Our starting design is a 64-residue minibinder of three helices, two of which lie across the strands of its target, a DUF4251 domain-containing protein from Algibacter.

The target sequence: MVGLLSYNGFAQELTKKELKQQKKAEQEKEFSALIESKTFVFVGRRAISSRGRSIDLTTNQNYLKFSPELVDSSMPFFGESTGAGHYGSADVGLTFKGKPEKYTIDKTKGKYKIQVVVKDSNDTYEINITGTAGNSTLTIMSNRKSLMTYNGDISKGL

The starting binder: VSRDYQRRLMEFIIRMMDRFDDDDDDDDSYDRFQDRFFEFMDRYGDDNEDEFLERLEEFFDDLQ

The two are predicted to dock like this:
Amino acid sequence: MVGLLSYNGFAQELTKKELKQQKKAEQEKEFSALIESKTFVFVGRRAISSRGRSIDLTTNQNYLKFSPELVDSSMPFFGESTGAGHYGSADVGLTFKGKPEKYTIDKTKGKYKIQVVVKDSNDTYEINITGTAGNSTLTIMSNRKSLMTYNGDISKGL
Amino acid sequence: VSRDYQRRLMEFIIRMMDRFDDDDDDDDSYDRFQDRFFEFMDRYGDDNEDEFLERLEEFFDDLQ
Repeated sequence: MVGLLSYNGFAQELTKKELKQQKKAEQEKEFSALIESKTFVFVGRRAISSRGRSIDLTTNQNYLKFSPELVDSSMPFFGESTGAGHYGSADVGLTFKGKPEKYTIDKTKGKYKIQVVVKDSNDTYEINITGTAGNSTLTIMSNRKSLMTYNGDISKGL
Repeated sequence: VSRDYQRRLMEFIIRMMDRFDDDDDDDDSYDRFQDRFFEFMDRYGDDNEDEFLERLEEFFDDLQ
């Protein structure tokens, strides 16, 4: 019985590839469950306006919290605002709360595509998220605010 | 900035990120793609809207 020599060589080759595949599968499973719960927090690491102006958000406290009953946003905004809401919306950012009117999820090969539409008293916000575990891109626009794009992460929050 | 441009840009970004073919053996490929996209937006995002959208289509085609 040839145990020790074969065991060491065998374990080393399988362990590297198996560990990478196991870790990737575990991350995808956890992420898929989180997304399918419809309850999670997006935190932006970087933002860019539709005019190409970008800022680093790693030191900013920002969030977009999602649930089936409530979307709660406190995201920085430095794009263009239009319409009558400018009286109350100057320097407010994308700060709003509302029950989602639409909340859809499509998932393929560990990628996800989420669409959420939220209406408050002043505006209707269209939110789209795409990406993979550990790296997500969020777009948001409304009738009164120009498109903002965020690169960031999804987690359970709290 | 026109509302039609904003919607076309949003739809393009969504399509591009959805269709990017991530390399299973390169954990950084999606991150590199996002960095290049944000650099592209920084460089050309203030251009004429129609010209920028054409550049954006070319940018994505070059990645495929």

Every structure and every effect on binding here is a computed guess, presumably a reasonable one, and none has been measured.

Helix 1 of the binder lays L9, M10, I13, I14 and M17 on a patch that includes the target's N128, T130, T137, T139, M141 and L147. From helix 2, F38 and M41 cover the target's I48, and Q34 makes hydrogen bonds nearby. Around the edges, binder acids pair with the target's K24, R46 and R51. Each trial mutates the best design so far, the incumbent, and is compared with it.

Trial 1 is Y5->N/I14->D/R19->Y/Q34->H. Binder residues Y5 and R19 only graze the target, but I14 rests on the target's N128, and Q34 hydrogen-bonds to its N135, T137 and N151. Computed binding goes down sharply, and the complex cannot be placed with confidence. A charge on the packing face or the loss of the glutamine's bonds could be responsible, but we cannot separate the mutations.

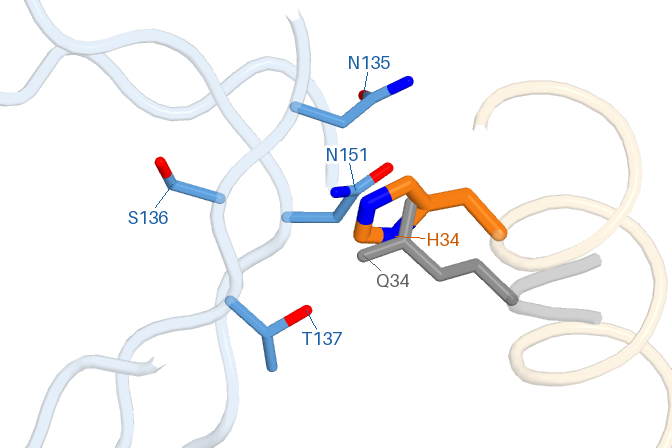
Q34->H, with the old side chain in gray, the new one in orange, and target residues N135, S136, T137 and N151 in blue. Only one of the repeated predictions is pictured each time, with dashes for its possible hydrogen bonds; the text follows the consensus of the predictions, so the two can differ.

Trial 2, Y30->S, replaces a helix 2 tyrosine that leans on the target's N135. The mutant is a poorer predicted binder. The serine makes no lasting contact, and salt bridges to the target's K24 and R51 disappear elsewhere. Serine is probably too short to reach across.

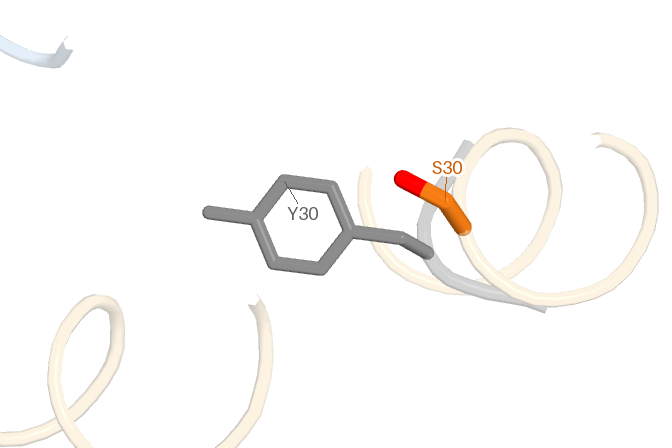
Y30->S, with the old binder laid onto the new pose and no target residue close enough to draw.

In trial 3 we have I14->F, at the helix 1 position that sits on the target's N128. This is predicted to diminish binding. The ring touches more of the target, adding I129, T130 and T139, yet the binder's M10 loses the target's M141 and other contacts rearrange. A bulky ring may disturb how the helix sits.

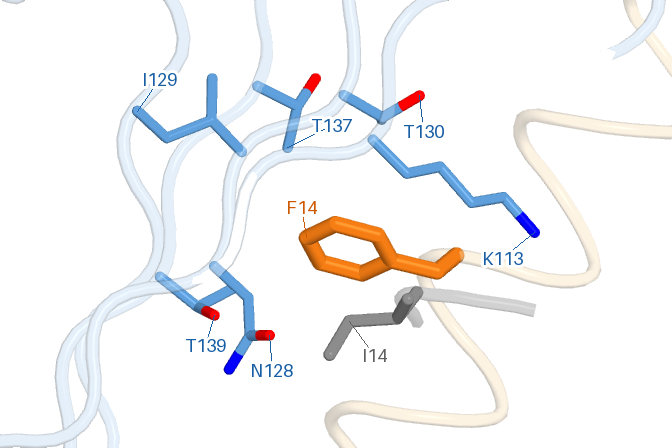
I14->F beside target residues N128, I129, T130 and T139.

Trial 4 is Y5->M, early in helix 1, where the tyrosine just brushes the target's S50. It scores below the incumbent. Methionine finds no steady partner, and hydrogen bonds shift elsewhere, including the loss of one from the binder's Q34 to the target's T137. So marginal a contact does not readily explain the drop.

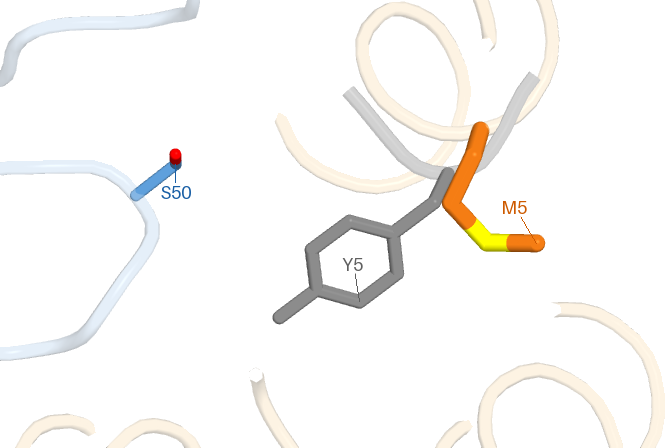
Y5->M near the target's S50.

Trial 5 combines V1->A/M10->F/D31->W/E49->D. On the target, V1 touches R51 and E80, M10 lies against E126, M141 and L147, and D31 hydrogen-bonds to N135; the binder's E49 has no regular partner. Computed binding hardly moves. F10 extends to the target's T139 and I140, W31 lies on its R45 and N135, and A1 keeps only a backbone bond to E80. D49 pairs with the target's R51 as the binder's D46 lets go of it. Gains and losses may cancel, and the starting design stays.

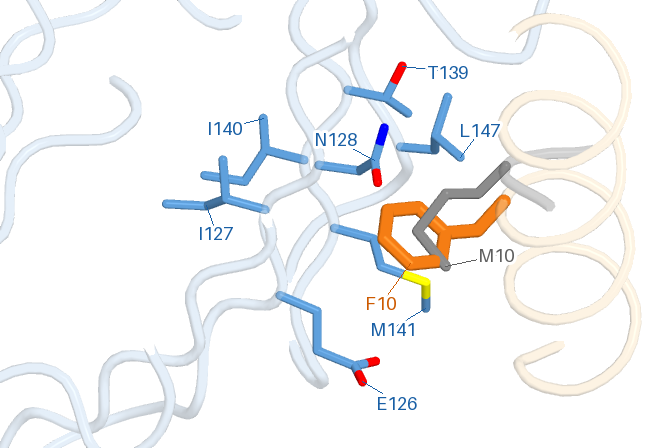
M10->F among target residues E126, T139, I140, M141 and L147.

Trial 6, D24->Y, moves to the loop after helix 1, where the aspartate forms a salt bridge with the target's K24. The two designs score about level, so the incumbent remains. The tyrosine rests against that same lysine and bonds to it through the backbone. Either this compensates, or the salt bridge matters little.

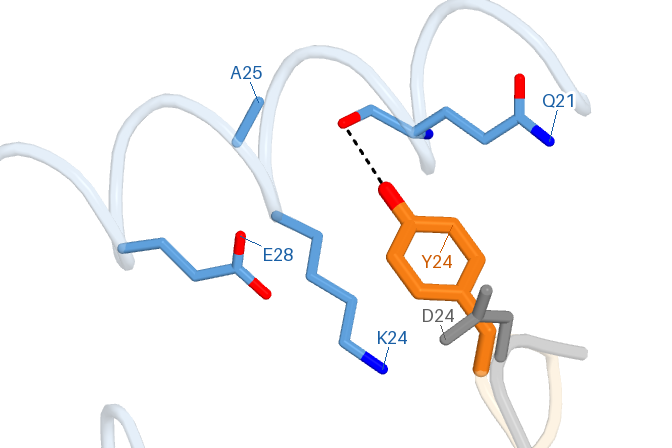
D24->Y beside target residues Q21, K24, A25 and E28.

Trial 7 is D31->E, lengthening a helix 2 acid that hydrogen-bonds to the target's N135. It outperforms the incumbent in silico and is carried forward. The glutamate itself only skims the target's R45 and N135, but its neighbors gain hydrogen bonds: Y30 to the target's T137 and T130 backbone, and Q34 to the S136 backbone. Glutamate generally suits a helix better than aspartate, so the benefit may come from a better-seated helix 2.

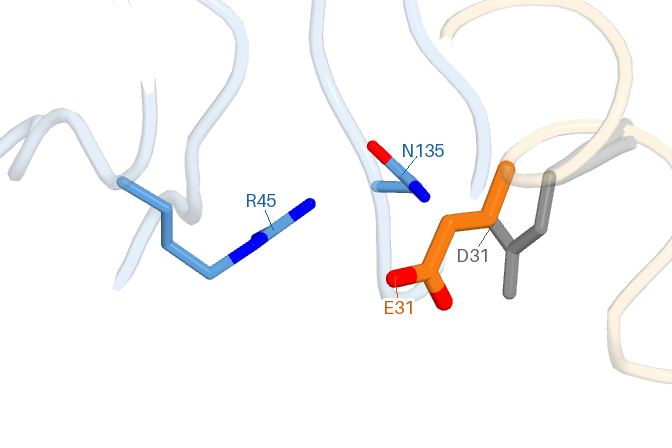
D31->E near the target's R45 and N135.

Trial 8 tests G45->R in the loop after helix 2, where the glycine lightly touches the target's S50, R51 and G52. Computed binding goes down. The arginine settles against the target's G52, while Y30, Q34 and D42 in the binder lose hydrogen bonds to the target's backbone. The loop change may be shifting helix 2.

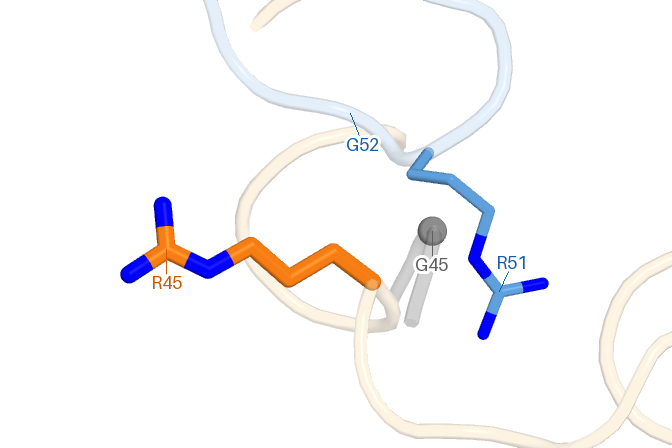
G45->R next to the target's R51 and G52.

For trial 9, the mutation is D42->E. This helix 2 aspartate has a salt bridge to the target's R46 and hydrogen bonds to its S54. The change is predicted to boost binding, and we keep it. Glutamate preserves the bridge and the bond to the serine side chain, trading the bond to its backbone for packing against it. Nearby, the binder's D46 gains a backbone bond with the target's R51. The extra methylene plausibly lets the acid reach its partners more comfortably.

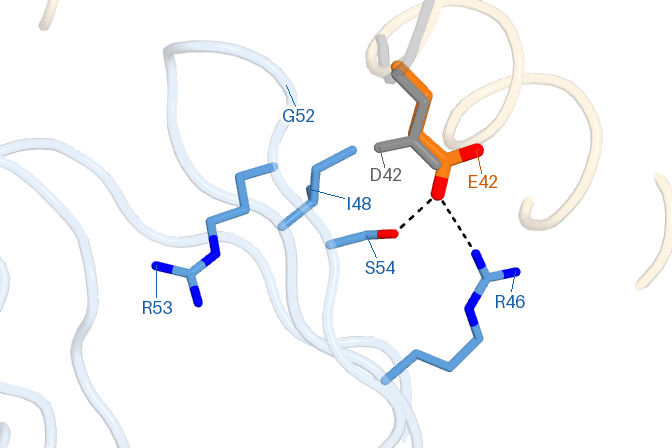
D42->E with target residues R46, I48 and S54.

Trial 10 is M10->Q/I13->V/I14->R/E42->D. Binder residue M10 rests on the target's M141 and L147, I13 grazes T139, L147 and T149, I14 sits on N128, and E42 holds R46 and S54. This is a much poorer predicted binder. Q10 finds hydrogen bonds to the target's T139 and E126 backbone, and V13 contacts T139, but R14 hardly reaches N128 and D42 loses the salt bridge. Reversing the previous gain probably costs something, and making the helix 1 face more polar may add to it.

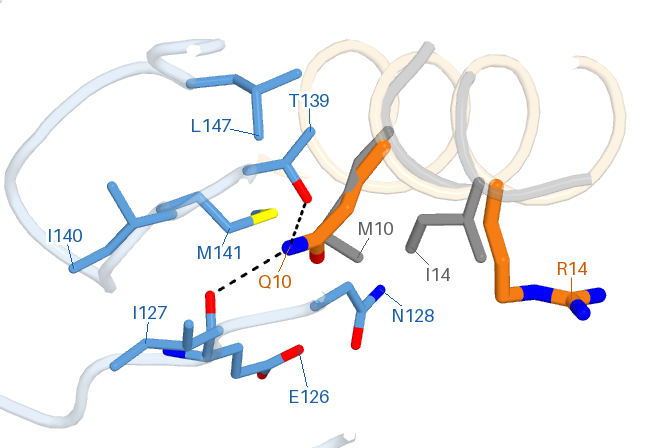
M10->Q/I14->R with target residues E126, N128, T139, M141 and L147.

Trial 11 returns to I14->F, now with glutamates at binder positions 31 and 42; the isoleucine still lies on the target's N128. The mutant underperforms in silico. The ring spreads over the target's K113, N128 and T130, while the binder's M17 loses T137 and its D18 loses K113. In both backgrounds, then, phenylalanine seems to gain contacts at its neighbors' expense.

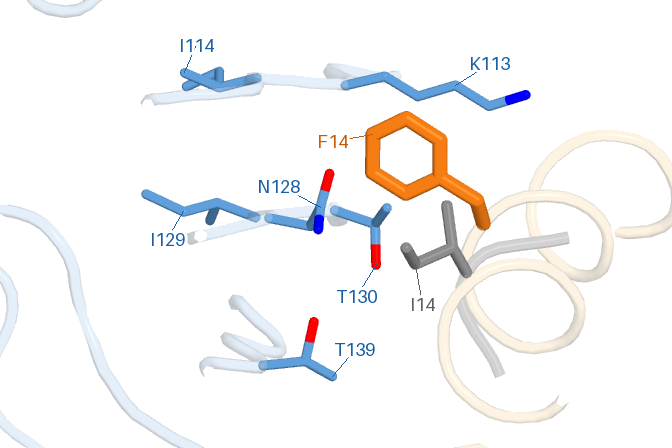
I14->F with target residues K113, N128 and T130.

Trial 12 revisits G45->R, the binder glycine again just touching the target's S50, R51 and G52. Predicted binding is essentially unchanged, and the glycine stays. Arginine meets G52 as before, and hydrogen bonds to the target's T137 and R51 are lost. Its cost appears to depend on the background, but it helps in neither.

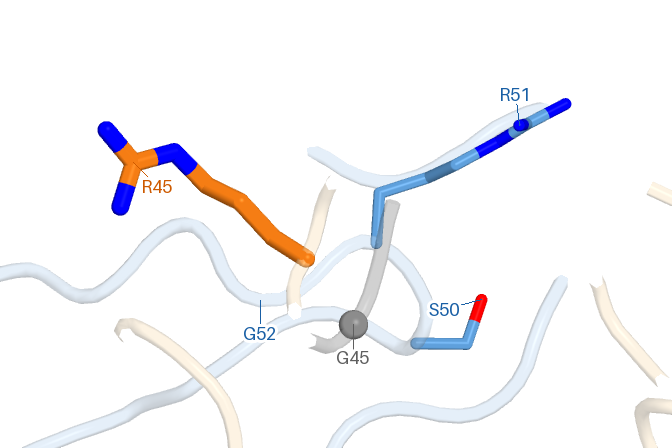
G45->R beside target residues S50, R51 and G52.

Trial 13, D35->N, neutralizes a helix 2 acid that pairs with the target's R46. It scores about the same as the incumbent and is not adopted. The asparagine makes only glancing contact with the arginine. Perhaps this bridge is dispensable because the binder's E42 still engages R46.

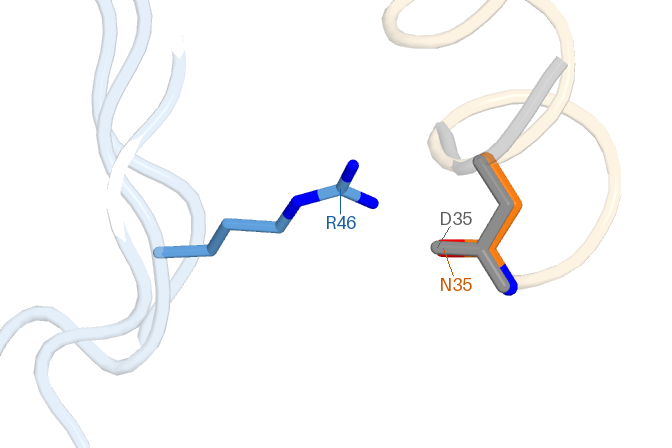
D35->N near the target's R46.

In trial 14, M17->L changes the helix 1 residue covering the target's T130 and T137. Computed binding holds steady, and we retain methionine. Leucine covers the same threonines and adds a backbone bond to the target's K111, though the binder's D18 slips off K113. Either medium-sized hydrophobic side chain seems to serve.

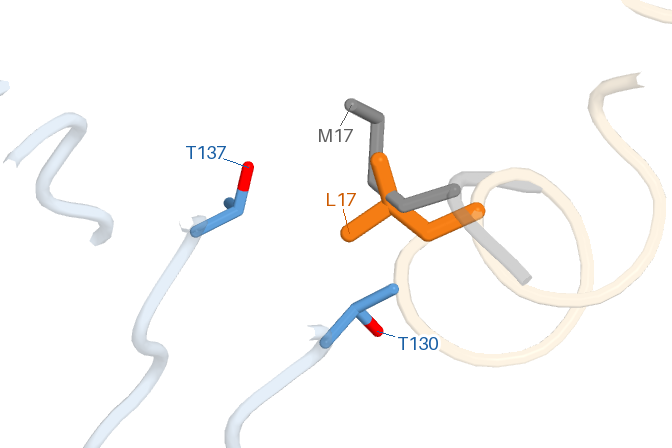
M17->L over the target's T130 and T137.

Trial 15 is E42->A, removing the binder acid that engages the target's R46 and S54. It scores below the incumbent. Alanine makes only faint contact with the target's I48 and G52, and both polar interactions are gone. Together with trial 9, this suggests that charge and reach both matter here.

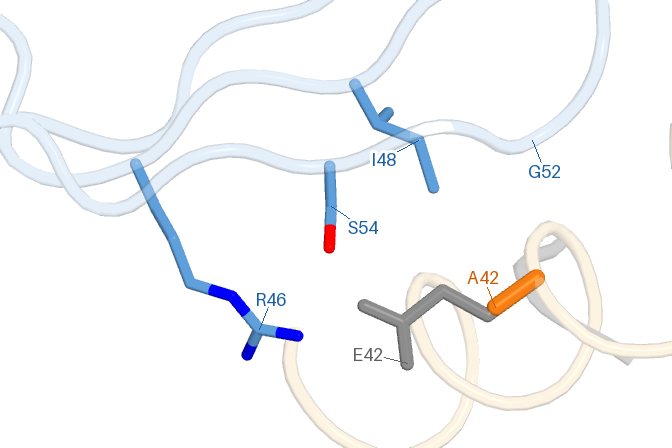
E42->A with target residues R46, I48, G52 and S54.

Trial 16 brings I14->Q/D18->Y/D24->N/D46->E. Binder residues I14 and D18 lie on the target's N128 and K113, while D24 and D46 form salt bridges with its K24 and R51. The result is neither a better nor a poorer predicted binder, so nothing is kept. Q14 hydrogen-bonds to the target's T130, T139 and N128 backbone, and Y18 spreads across its T108, K111 and K113. N24 and E46 retain backbone bonds but no salt bridges. A neutral polar residue can apparently fit at position 14, at least in this company.

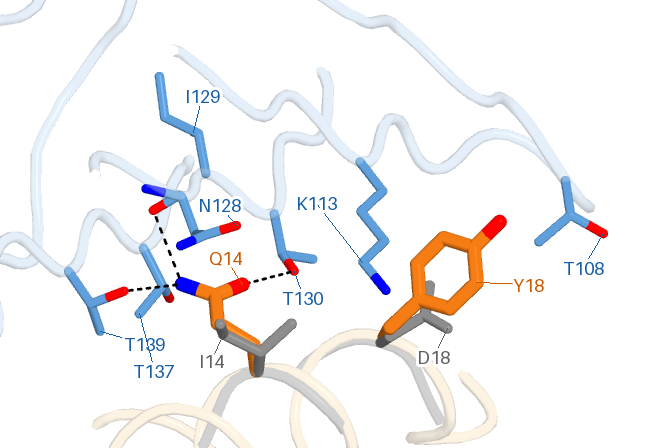
I14->Q/D18->Y with target residues T108, K113, N128, T130 and T139.

Trial 17 is V1->S/Y30->R/E39->D/E58->R. The binder's V1 contacts the target's R51 and E80, and Y30 leans on N135 while bonding to T130 and T137. Neither E39 in helix 2 nor E58 in helix 3 has a steady target partner. Computed binding goes up, and all of these mutations are kept. D39 forms a new salt bridge with the target's R46, and R30 lies along its G131 and N135, despite the like charge of its K111 nearby. S1 and R58 make no lasting contact, and the binder's Q34 loses bonds to the target's S136 and N151. The new bridge is an appealing explanation, but no variant isolates it.

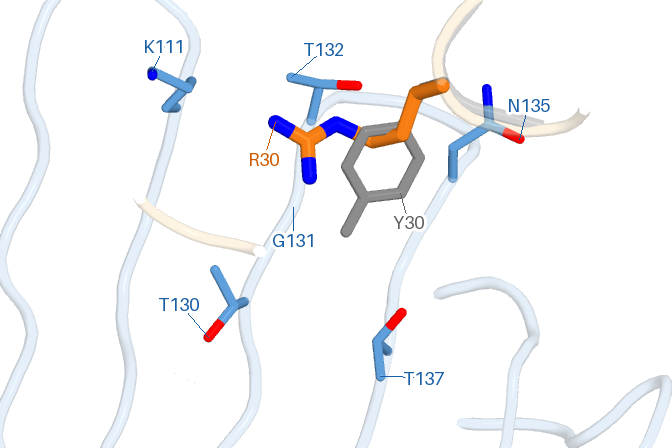
Y30->R with target residues K111, G131, N135 and T137.

That design is the best overall, carrying V1->S/Y30->R/D31->E/E39->D/D42->E/E58->R. It is a far better predicted binder than the start, with a confidently modelled interface.

Its sequence: SSRDYQRRLMEFIIRMMDRFDDDDDDDDSRERFQDRFFDFMERYGDDNEDEFLERLERFFDDLQ

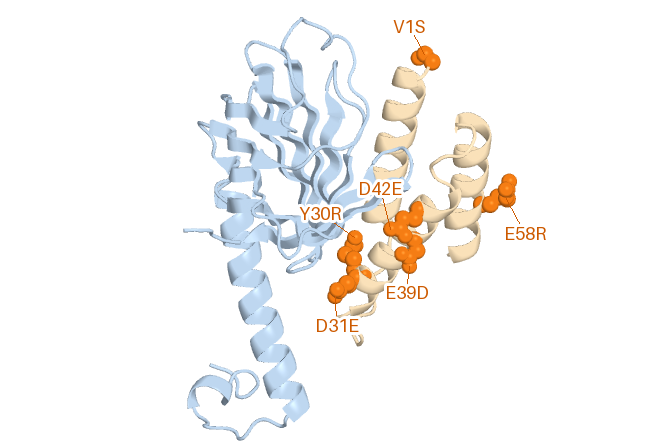
The whole final complex, with the target in pale blue, the binder in pale orange, and side chains that differ from the start as orange spheres.

So what does this target want? The predictions favor a helix 1 face of medium-sized hydrophobic residues at 9, 10, 13, 14 and 17, covering the target from L147 and M141 across to T130. Leucine does as well as methionine at 17. In helix 2, F38 and M41 stay over the target's I48 and Q34 bonds to its T137, although none of these was tested alone.

The clearest predicted gains come from glutamate in place of aspartate at binder positions 31 and 42, the latter reaching the target's R46 and S54. The best design also surrounds R46 with acids at 35 and 39, of which 35 appears replaceable. Position 30 seems to need a long side chain, such as tyrosine or arginine, that reaches the target's N135.

The predictions argue against phenylalanine at binder position 14, serine at 30, alanine at 42 and methionine at 5, and arginine at 45 offers nothing. Charge at 14 is suspect, though it appears only alongside other mutations. Above all, they favor side chains that fit without dislodging their neighbors, since extra contact alone does not reliably raise computed binding.